# Side-chain changes in a minibinder against an archaeal DUF1805 protein

The starting design is an 87-residue minibinder with no reliably predicted position on its target, a DUF1805 domain-containing protein from Archaea. All structures and effects on binding below are a model's presumably reasonable guesses, and none is measured.

Target, possibly one domain of the full protein: MPKIVTETVEVETGYATGLSVQWADGQFVVIVSDNGVLACGAIDVEVMEEFDNVIAVAEGTPEKPLVMPEDLLNAKISRTTGKAEAMGIKPGMSGKEALEKMLKND

Starting binder: SKQIKELKALAKKIKDPSVKKQYQFAVEATEHGFGILGKVIEAAGPGEEDKLLPDDDEGYLSKKQAKMVINIFYNSLKRHLLRELAQ

The predicted pose of the binder on its target:
Amino acid sequence: MPKIVTETVEVETGYATGLSVQWADGQFVVIVSDNGVLACGAIDVEVMEEFDNVIAVAEGTPEKPLVMPEDLLNAKISRTTGKAEAMGIKPGMSGKEALEKMLKND
Amino acid sequence: SKQIKELKALAKKIKDPSVKKQYQFAVEATEHGFGILGKVIEAAGPGEEDKLLPDDDEGYLSKKQAKMVINIFYNSLKRHLLRELAQ
């Protein structure tokens, strides 16, 4: 059965909303803020670049797939849109650091 | 919704039965998530103020944020489906 979970995510610079959508062999997980989205590897950064979005994509491993919003915070950013990079979000950074930068920009 | 109908139609075109089944489940999960997000959008007032989501959630999600998430999931899943069909 498909499973949907939402939760409040708190980091040092504010709050965002996490969403996990799960099915038999996969999942989508994101953390949404007013200034951008932290997403799992299922999100296509090239498409989001076409819509001029602030997106940072974190990657899991086969041993630790990204299923819950907490997993995004603990994972490493692998890809970013240009607008995310303008906020100082870069590959190699933790998801928590990336989200903190999203919430810090007014 | 038109977006969900489009995704279902694309998934139906996949020829490999195992891959087709996986994408059909993904579209069904997305349909359920869009139903929850749609309730947030309908419950929000003229502004994009906060709204609590139903069971198993404790977030505040504005109408704008809900629309953004719907757009992200839709476009990303659609892109994955189109890549699969192009193979």

Each variant is built from, and compared with, the best design so far, called the incumbent.

## E58D+S76N

Once E58D+S76N is introduced, the design is predicted to bind more tightly, and it becomes the incumbent. A definite pose appears. Asn76, in binder helix 3, hydrogen bonds to the backbone of target Ala42 and Asp44 and rests against Ile43. Asp58, in a binder loop, only grazes target Thr6, Glu7 and Thr8. An amide reaching farther than serine's hydroxyl could explain the gain, though neither mutation is tested alone.

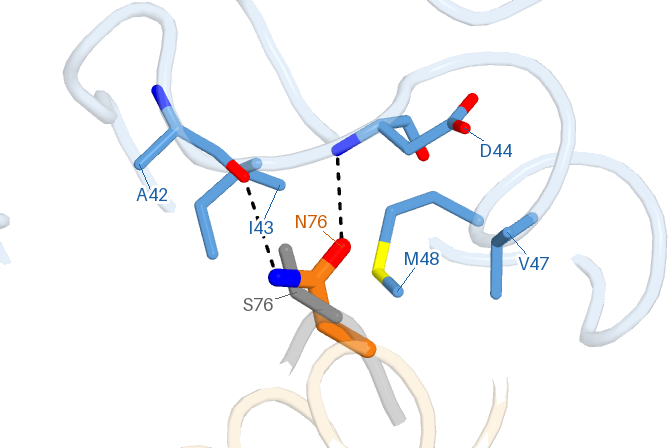
S76N beside target Ala42, Ile43 and Asp44, with the old side chain gray, the new one orange and target residues blue. Here and below, any dashes link polar atoms that lie close in one sampled model; a bond that most other predictions lack is treated as absent in the text.

## F73Y+N75D+N76T

With F73Y+N75D+N76T on the binder, predicted binding goes down against the incumbent, and the pose becomes uncertain. In helix 3, binder Phe73 previously lies against target Val30 and Ile43, and binder Asn75 against target Phe51. Adding a hydroxyl and a charge beside these nonpolar residues could hurt, as could removing the backbone-binding amide at position 76.

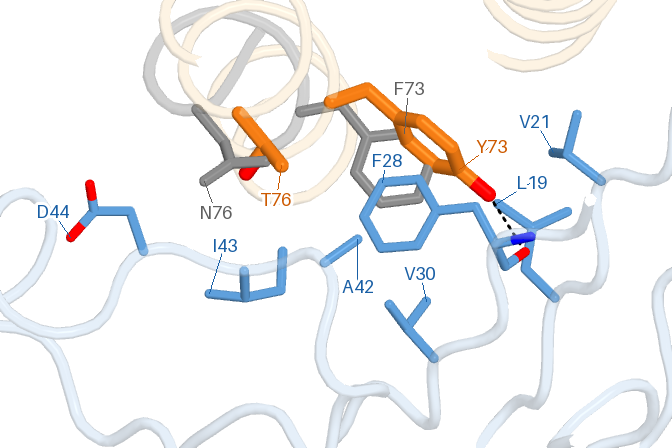
F73Y and N76T with target Phe28, Val30, Ala42, Ile43 and Asp44.

## E28Y+G59Q+V69Q

Against the incumbent, E28Y+G59Q+V69Q is predicted to give a far poorer binder, with no dependable pose. In the incumbent, Glu28 skims target Pro2, the Gly59 backbone bonds to target Thr6, and Val69 meets target Val32. Glutamine may crowd the glycine's site in strand 2 or be too polar for the valine's site in helix 3.

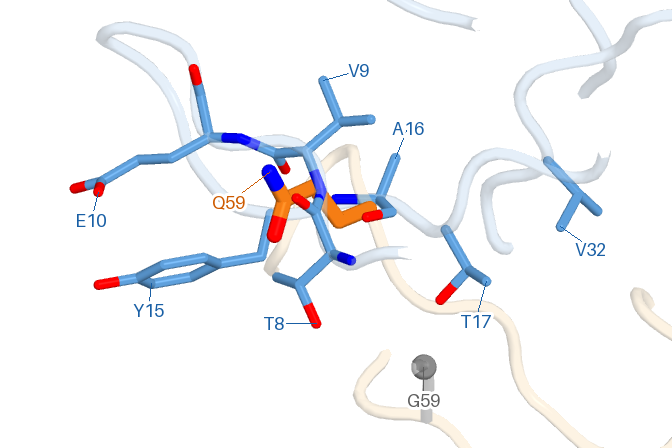
G59Q laid onto the earlier design's pose, near target Thr8, Tyr15, Thr17 and Val32.

## A26L+D58G+V69K

Introducing A26L+D58G+V69K sharply decreases predicted affinity, and the binder again cannot be placed with confidence. Lysine brings a charge to where binder Val69 meets target Val32, a plausible penalty. The variant also enlarges binder Ala26, which sits against target Trp23, and may loosen the loop at 58, so the cause could be shared.

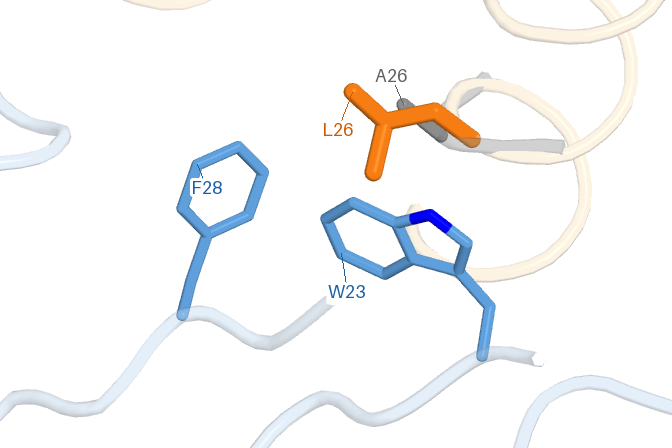
A26L laid onto the earlier design's pose, beside target Trp23 and Phe28.

## D55V

In silico, D55V should raise affinity greatly, and it is carried forward. In binder strand 1, Asp55 hydrogen bonds to target Thr6 through its side chain. Val55 keeps the packing against Thr6 and bonds through its backbone instead, and the backbones of binder Asp57 and Asp58 now bond to that threonine too. Valine favors an extended conformation, so it probably helps align this segment with the target strand. Farther away, binder Gln22 gains contact with target Asp25.

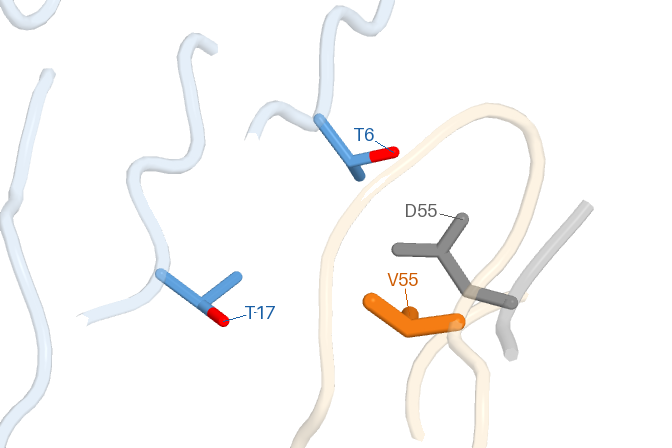
D55V with target Thr6 and Thr17.

## F25N

Variant F25N roughly matches the incumbent in predicted affinity and is not kept. Phe25, in binder helix 2, covers target Trp23 and Ala24, while asparagine retains only Trp23. Binder Phe73 also slips off target Val21. The aromatic ring at 25 appears dispensable.

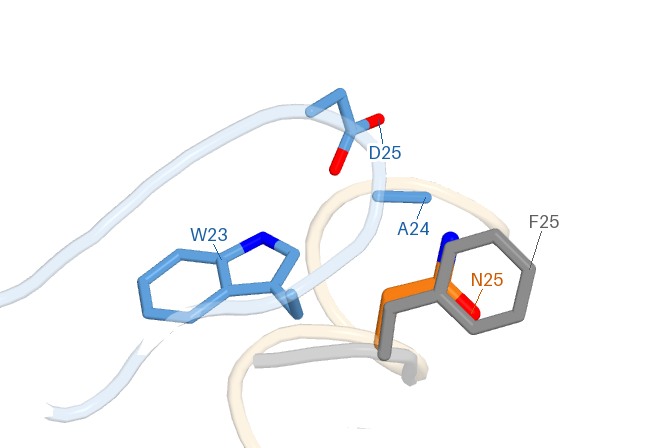
F25N with target Trp23, Ala24 and Asp25.

## D56Q+I72Q

Once D56Q+I72Q is introduced, modelled binding becomes much weaker. Ile72, in binder helix 3, nestles among target Val37, Ile43, Met48 and Ile55, whereas glutamine keeps only Met48, and neighboring binder Phe73 loses target Val30. Binder position 56 trades packing against target Thr6 for a hydrogen bond to the Ile4 backbone. A polar amide in the hydrophobic pocket is the likelier cause, though it is not isolated.

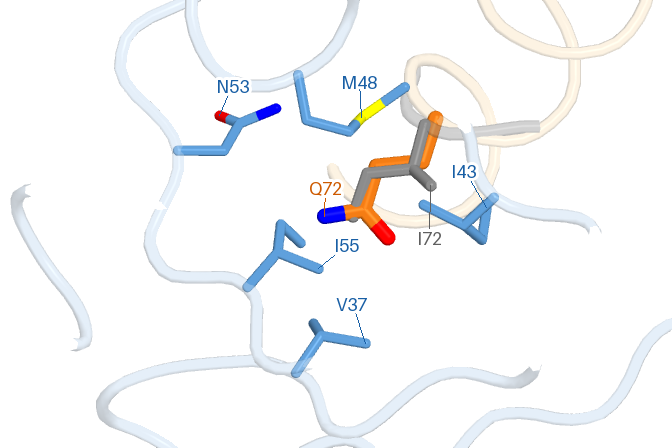
I72Q among target Val37, Ile43, Met48 and Ile55.

## E28M+D58S

With E28M+D58S on the binder, computed binding falls far below the incumbent's. Binder Asp58 lies along target Glu7 and Thr8, with its side chain hydrogen bonded to Thr8. Serine bonds only to target Thr6, through its backbone, which suggests a poorly anchored loop. In helix 2, Met28 also makes lighter contact with target Pro2 than glutamate does.

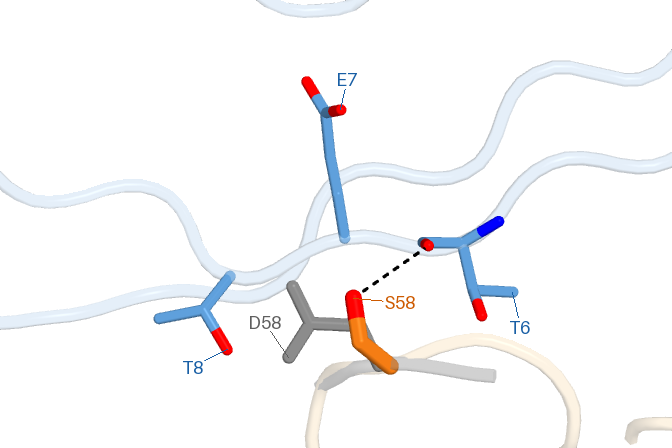
D58S with target Thr6, Glu7 and Thr8.

## L61K

Against the incumbent, L61K is predicted to leave a much poorer binder, without a trustworthy pose. Leu61, in binder strand 2, sits against target Thr17 and Val32. Since this is a single mutation, the loss belongs to this position, most likely because a charge replaces a partly buried hydrophobic group.

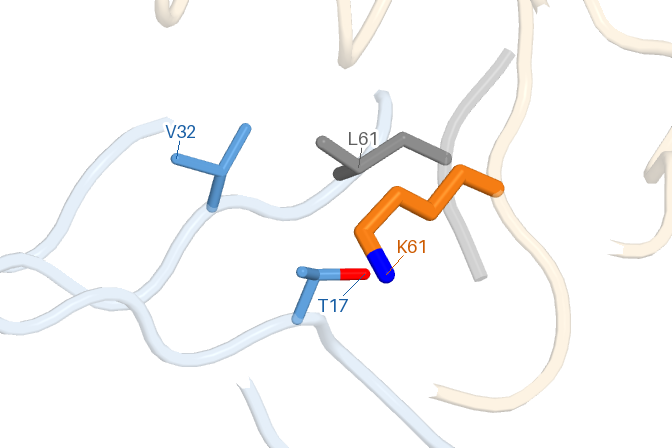
L61K with target Thr17 and Val32.

## A26L+D58G

Introducing A26L+D58G decreases expected affinity. Binder Leu26 touches target Trp23 just as alanine does, while Gly58 keeps a backbone bond to target Thr6 but lets go of Glu7 and Thr8. Binder helix 2 also loses contacts with target Ile4, Ala24 and Asp25. Either mutation could contribute. The pair retains a pose here, hinting that V69K adds to the earlier loss, although D55V is now present too.

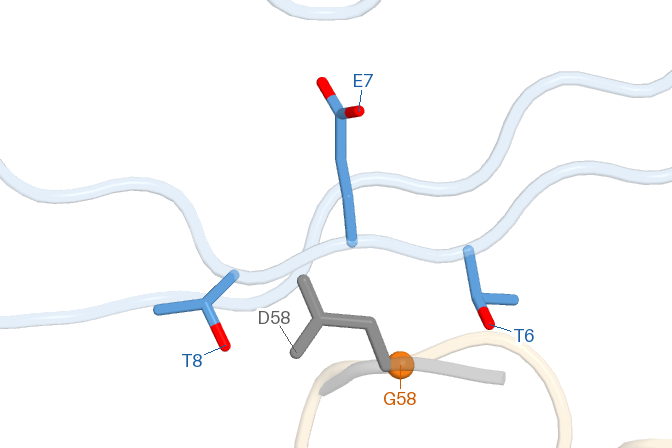
D58G with target Thr6, Glu7 and Thr8.

## Q22R+F25W+E28W

In silico, Q22R+F25W+E28W should leave affinity about the same, so the incumbent stays. Along binder helix 2, Trp28 reaches target Met1 as well as Pro2. However, Trp25 keeps target Trp23 without Ala24, and Arg22 only brushes target Asp25. The extra bulk seems to rearrange contacts without net benefit.

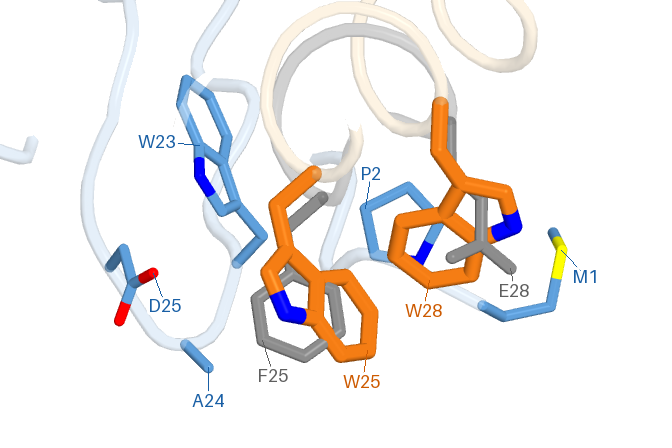
F25W and E28W with target Met1, Pro2, Trp23, Ala24 and Asp25.

## L37F+F73V

Variant L37F+F73V has far lower predicted affinity than the incumbent. Binder Phe73 spans target Leu19, Val21, Phe28, Val30 and Ile43. Valine reaches only Phe28, and binder Ile72 loses target Ile43 as well. Phe37, in helix 2, preserves leucine's contact with target Leu19, so an underfilled pocket at 73 is the more natural explanation.

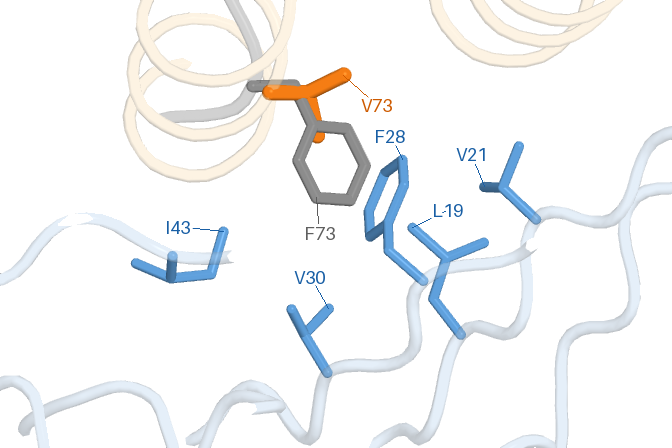
F73V among target Leu19, Val21, Phe28, Val30 and Ile43.

## A26W+V69F

Once A26W+V69F is introduced, the design is expected to bind far more weakly. Both side chains touch more: Trp26 adds target Ala42 to Trp23, and Phe69 adds target Leu19 and Val30 to Val32. Meanwhile, binder Leu37 loses target Leu19, and the binder Asp58 backbone exchanges bonds to target Thr6 and Glu7 for bonding to Thr8. The larger rings may push the interface out of alignment.

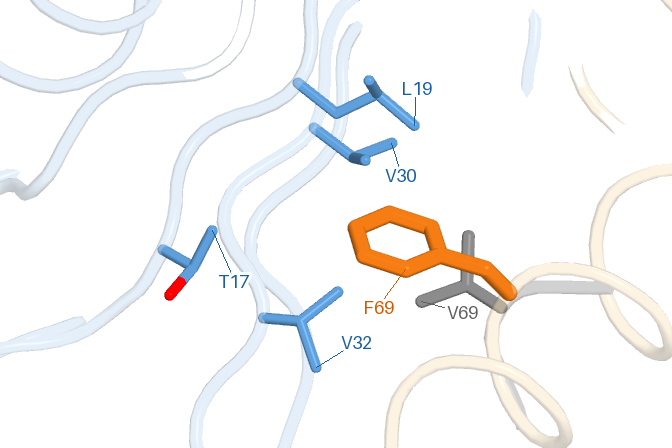
V69F with target Thr17, Leu19, Val30 and Val32.

## F25K+D56T+H80K

With F25K+D56T+H80K on the binder, predicted binding is about flat, and the variant is set aside. Lys25 swaps packing against target Trp23 and Ala24 for a salt bridge to Asp25. Thr56 adds hydrogen bonds to target Thr6, and Lys80 in helix 3 keeps histidine's bond to the target Ala42 backbone. The new polar contacts may be offset by the cost of shedding water, or by packing lost at binder Gln22, Glu28 and Leu37.

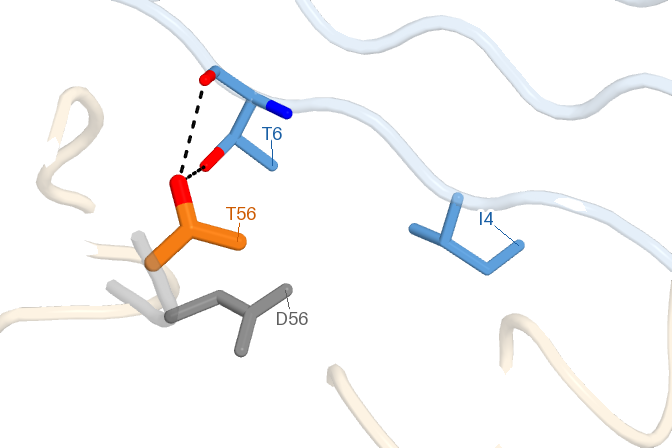
D56T with target Ile4 and Thr6.

## N76I

Against the incumbent, N76I is predicted to make a poorer binder. Isoleucine keeps target Ile43 and adds Phe28, but its side chain cannot hydrogen bond to the Ala42 and Asp44 backbone. Binder Arg79 also loses its salt bridge to target Glu50. Satisfying this target loop's backbone appears to be worth more than extra hydrophobic contact.

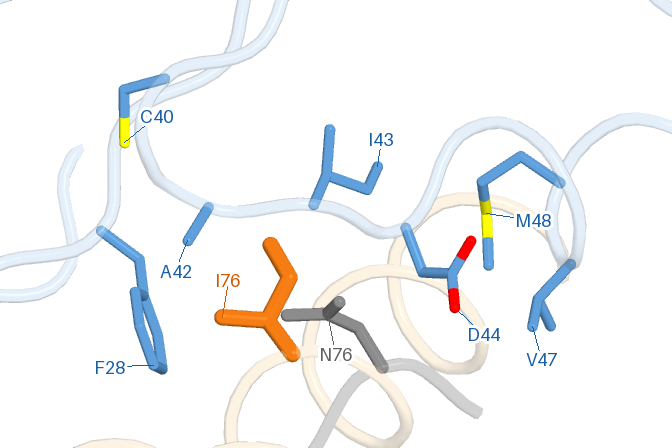
N76I with target Phe28, Ala42, Ile43 and Asp44.

## E28D+Y60E

Introducing E28D+Y60E lowers computed affinity. The shorter Asp28 scarcely reaches target Pro2, while Glu60 in strand 2 retains tyrosine's backbone bond to target Thr17. These contacts do not explain the loss well. One possibility is that the new residues suit the binder's own helix and strand less.

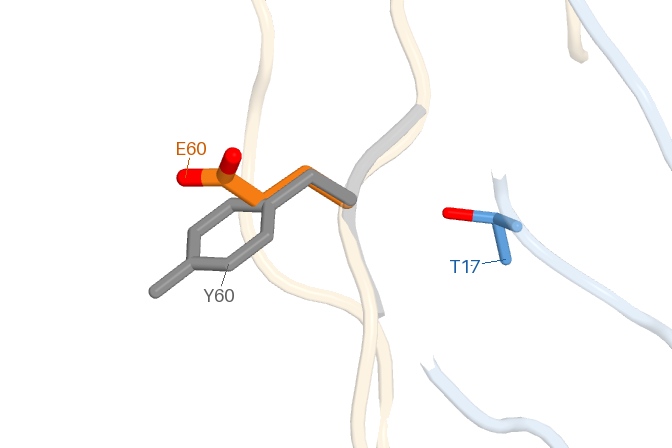
Y60E beside target Thr17.

## M68T

In silico, M68T should lower affinity substantially. Met68, in binder helix 3, leans on target Val37, which threonine hardly reaches. That contact change is small for so large an effect, and threonine's β-branched side chain may also destabilize the helix.

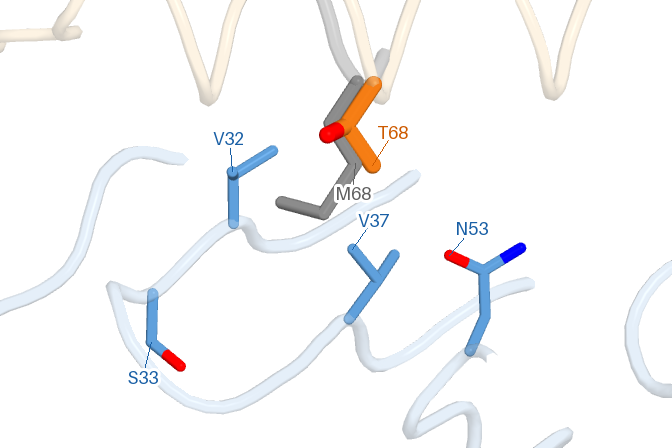
M68T with target Val32, Ser33, Val37 and Asn53.

## F25N+G33L+D56V

Variant F25N+G33L+D56V has higher predicted affinity and becomes the incumbent. Where binder Gly33 in helix 2 only grazes target Ile4, leucine fits against Ile4, Leu19 and Val21. Val56 extends its packing from target Thr6 to Val5 and adds a backbone bond to Thr6. Asn25 leaves target Trp23 and Ala24 to hydrogen bond with Asp25. Since F25N alone is about neutral, filling the gap at 33 or favoring the strand at 56 probably helps, but their shares cannot be separated.

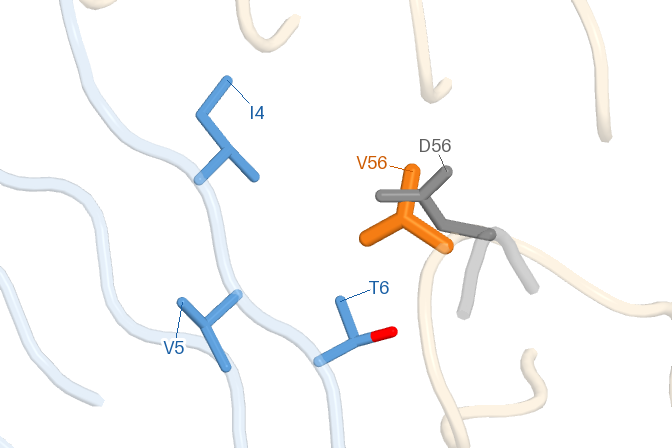
D56V with target Ile4, Val5 and Thr6.

## The resulting design: F25N+G33L+D55V+D56V+E58D+S76N

This incumbent is the best overall, with a confidently modelled interface and far better predicted binding than the start.

Final binder: SKQIKELKALAKKIKDPSVKKQYQNAVEATEHLFGILGKVIEAAGPGEEDKLLPVVDDGYLSKKQAKMVINIFYNNLKRHLLRELAQ

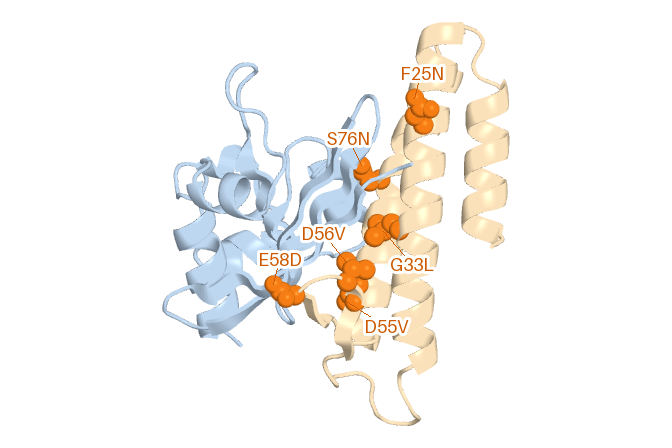
The whole final complex, with the target pale blue, the binder pale orange and side chains that differ from the start as orange spheres.

## What this target wants from a binder

The predictions favor well-fitted hydrophobic side chains over the target's nonpolar face. Binder Leu61 and Val69 cover target Val32, Met68 reaches target Val37, Ile72 sits among target Val37, Met48 and Ile55, and Phe73 meets target Phe28 and Val30. Leu33 appears to extend this patch toward target Ile4.

Along the target strand around Thr6, they favor backbone hydrogen bonding, supported by binder Val55 and probably by Val56, Asp58 and Gly59. At the target's Ala42 to Asp44 loop, they favor the amide of binder Asn76. Nearby, binder Arg79 pairs with target Glu50 and binder Arg83 with target Asp44 and Glu46, although neither arginine is tested by mutation. Binder position 25 seems to tolerate aromatic, polar and charged residues.

The modelled losses argue against polar or charged residues in the hydrophobic patch, shorter side chains at 68 and 73, bulky rings at 26 and 69 together, and trading the hydrogen bonds of Asn76 for packing.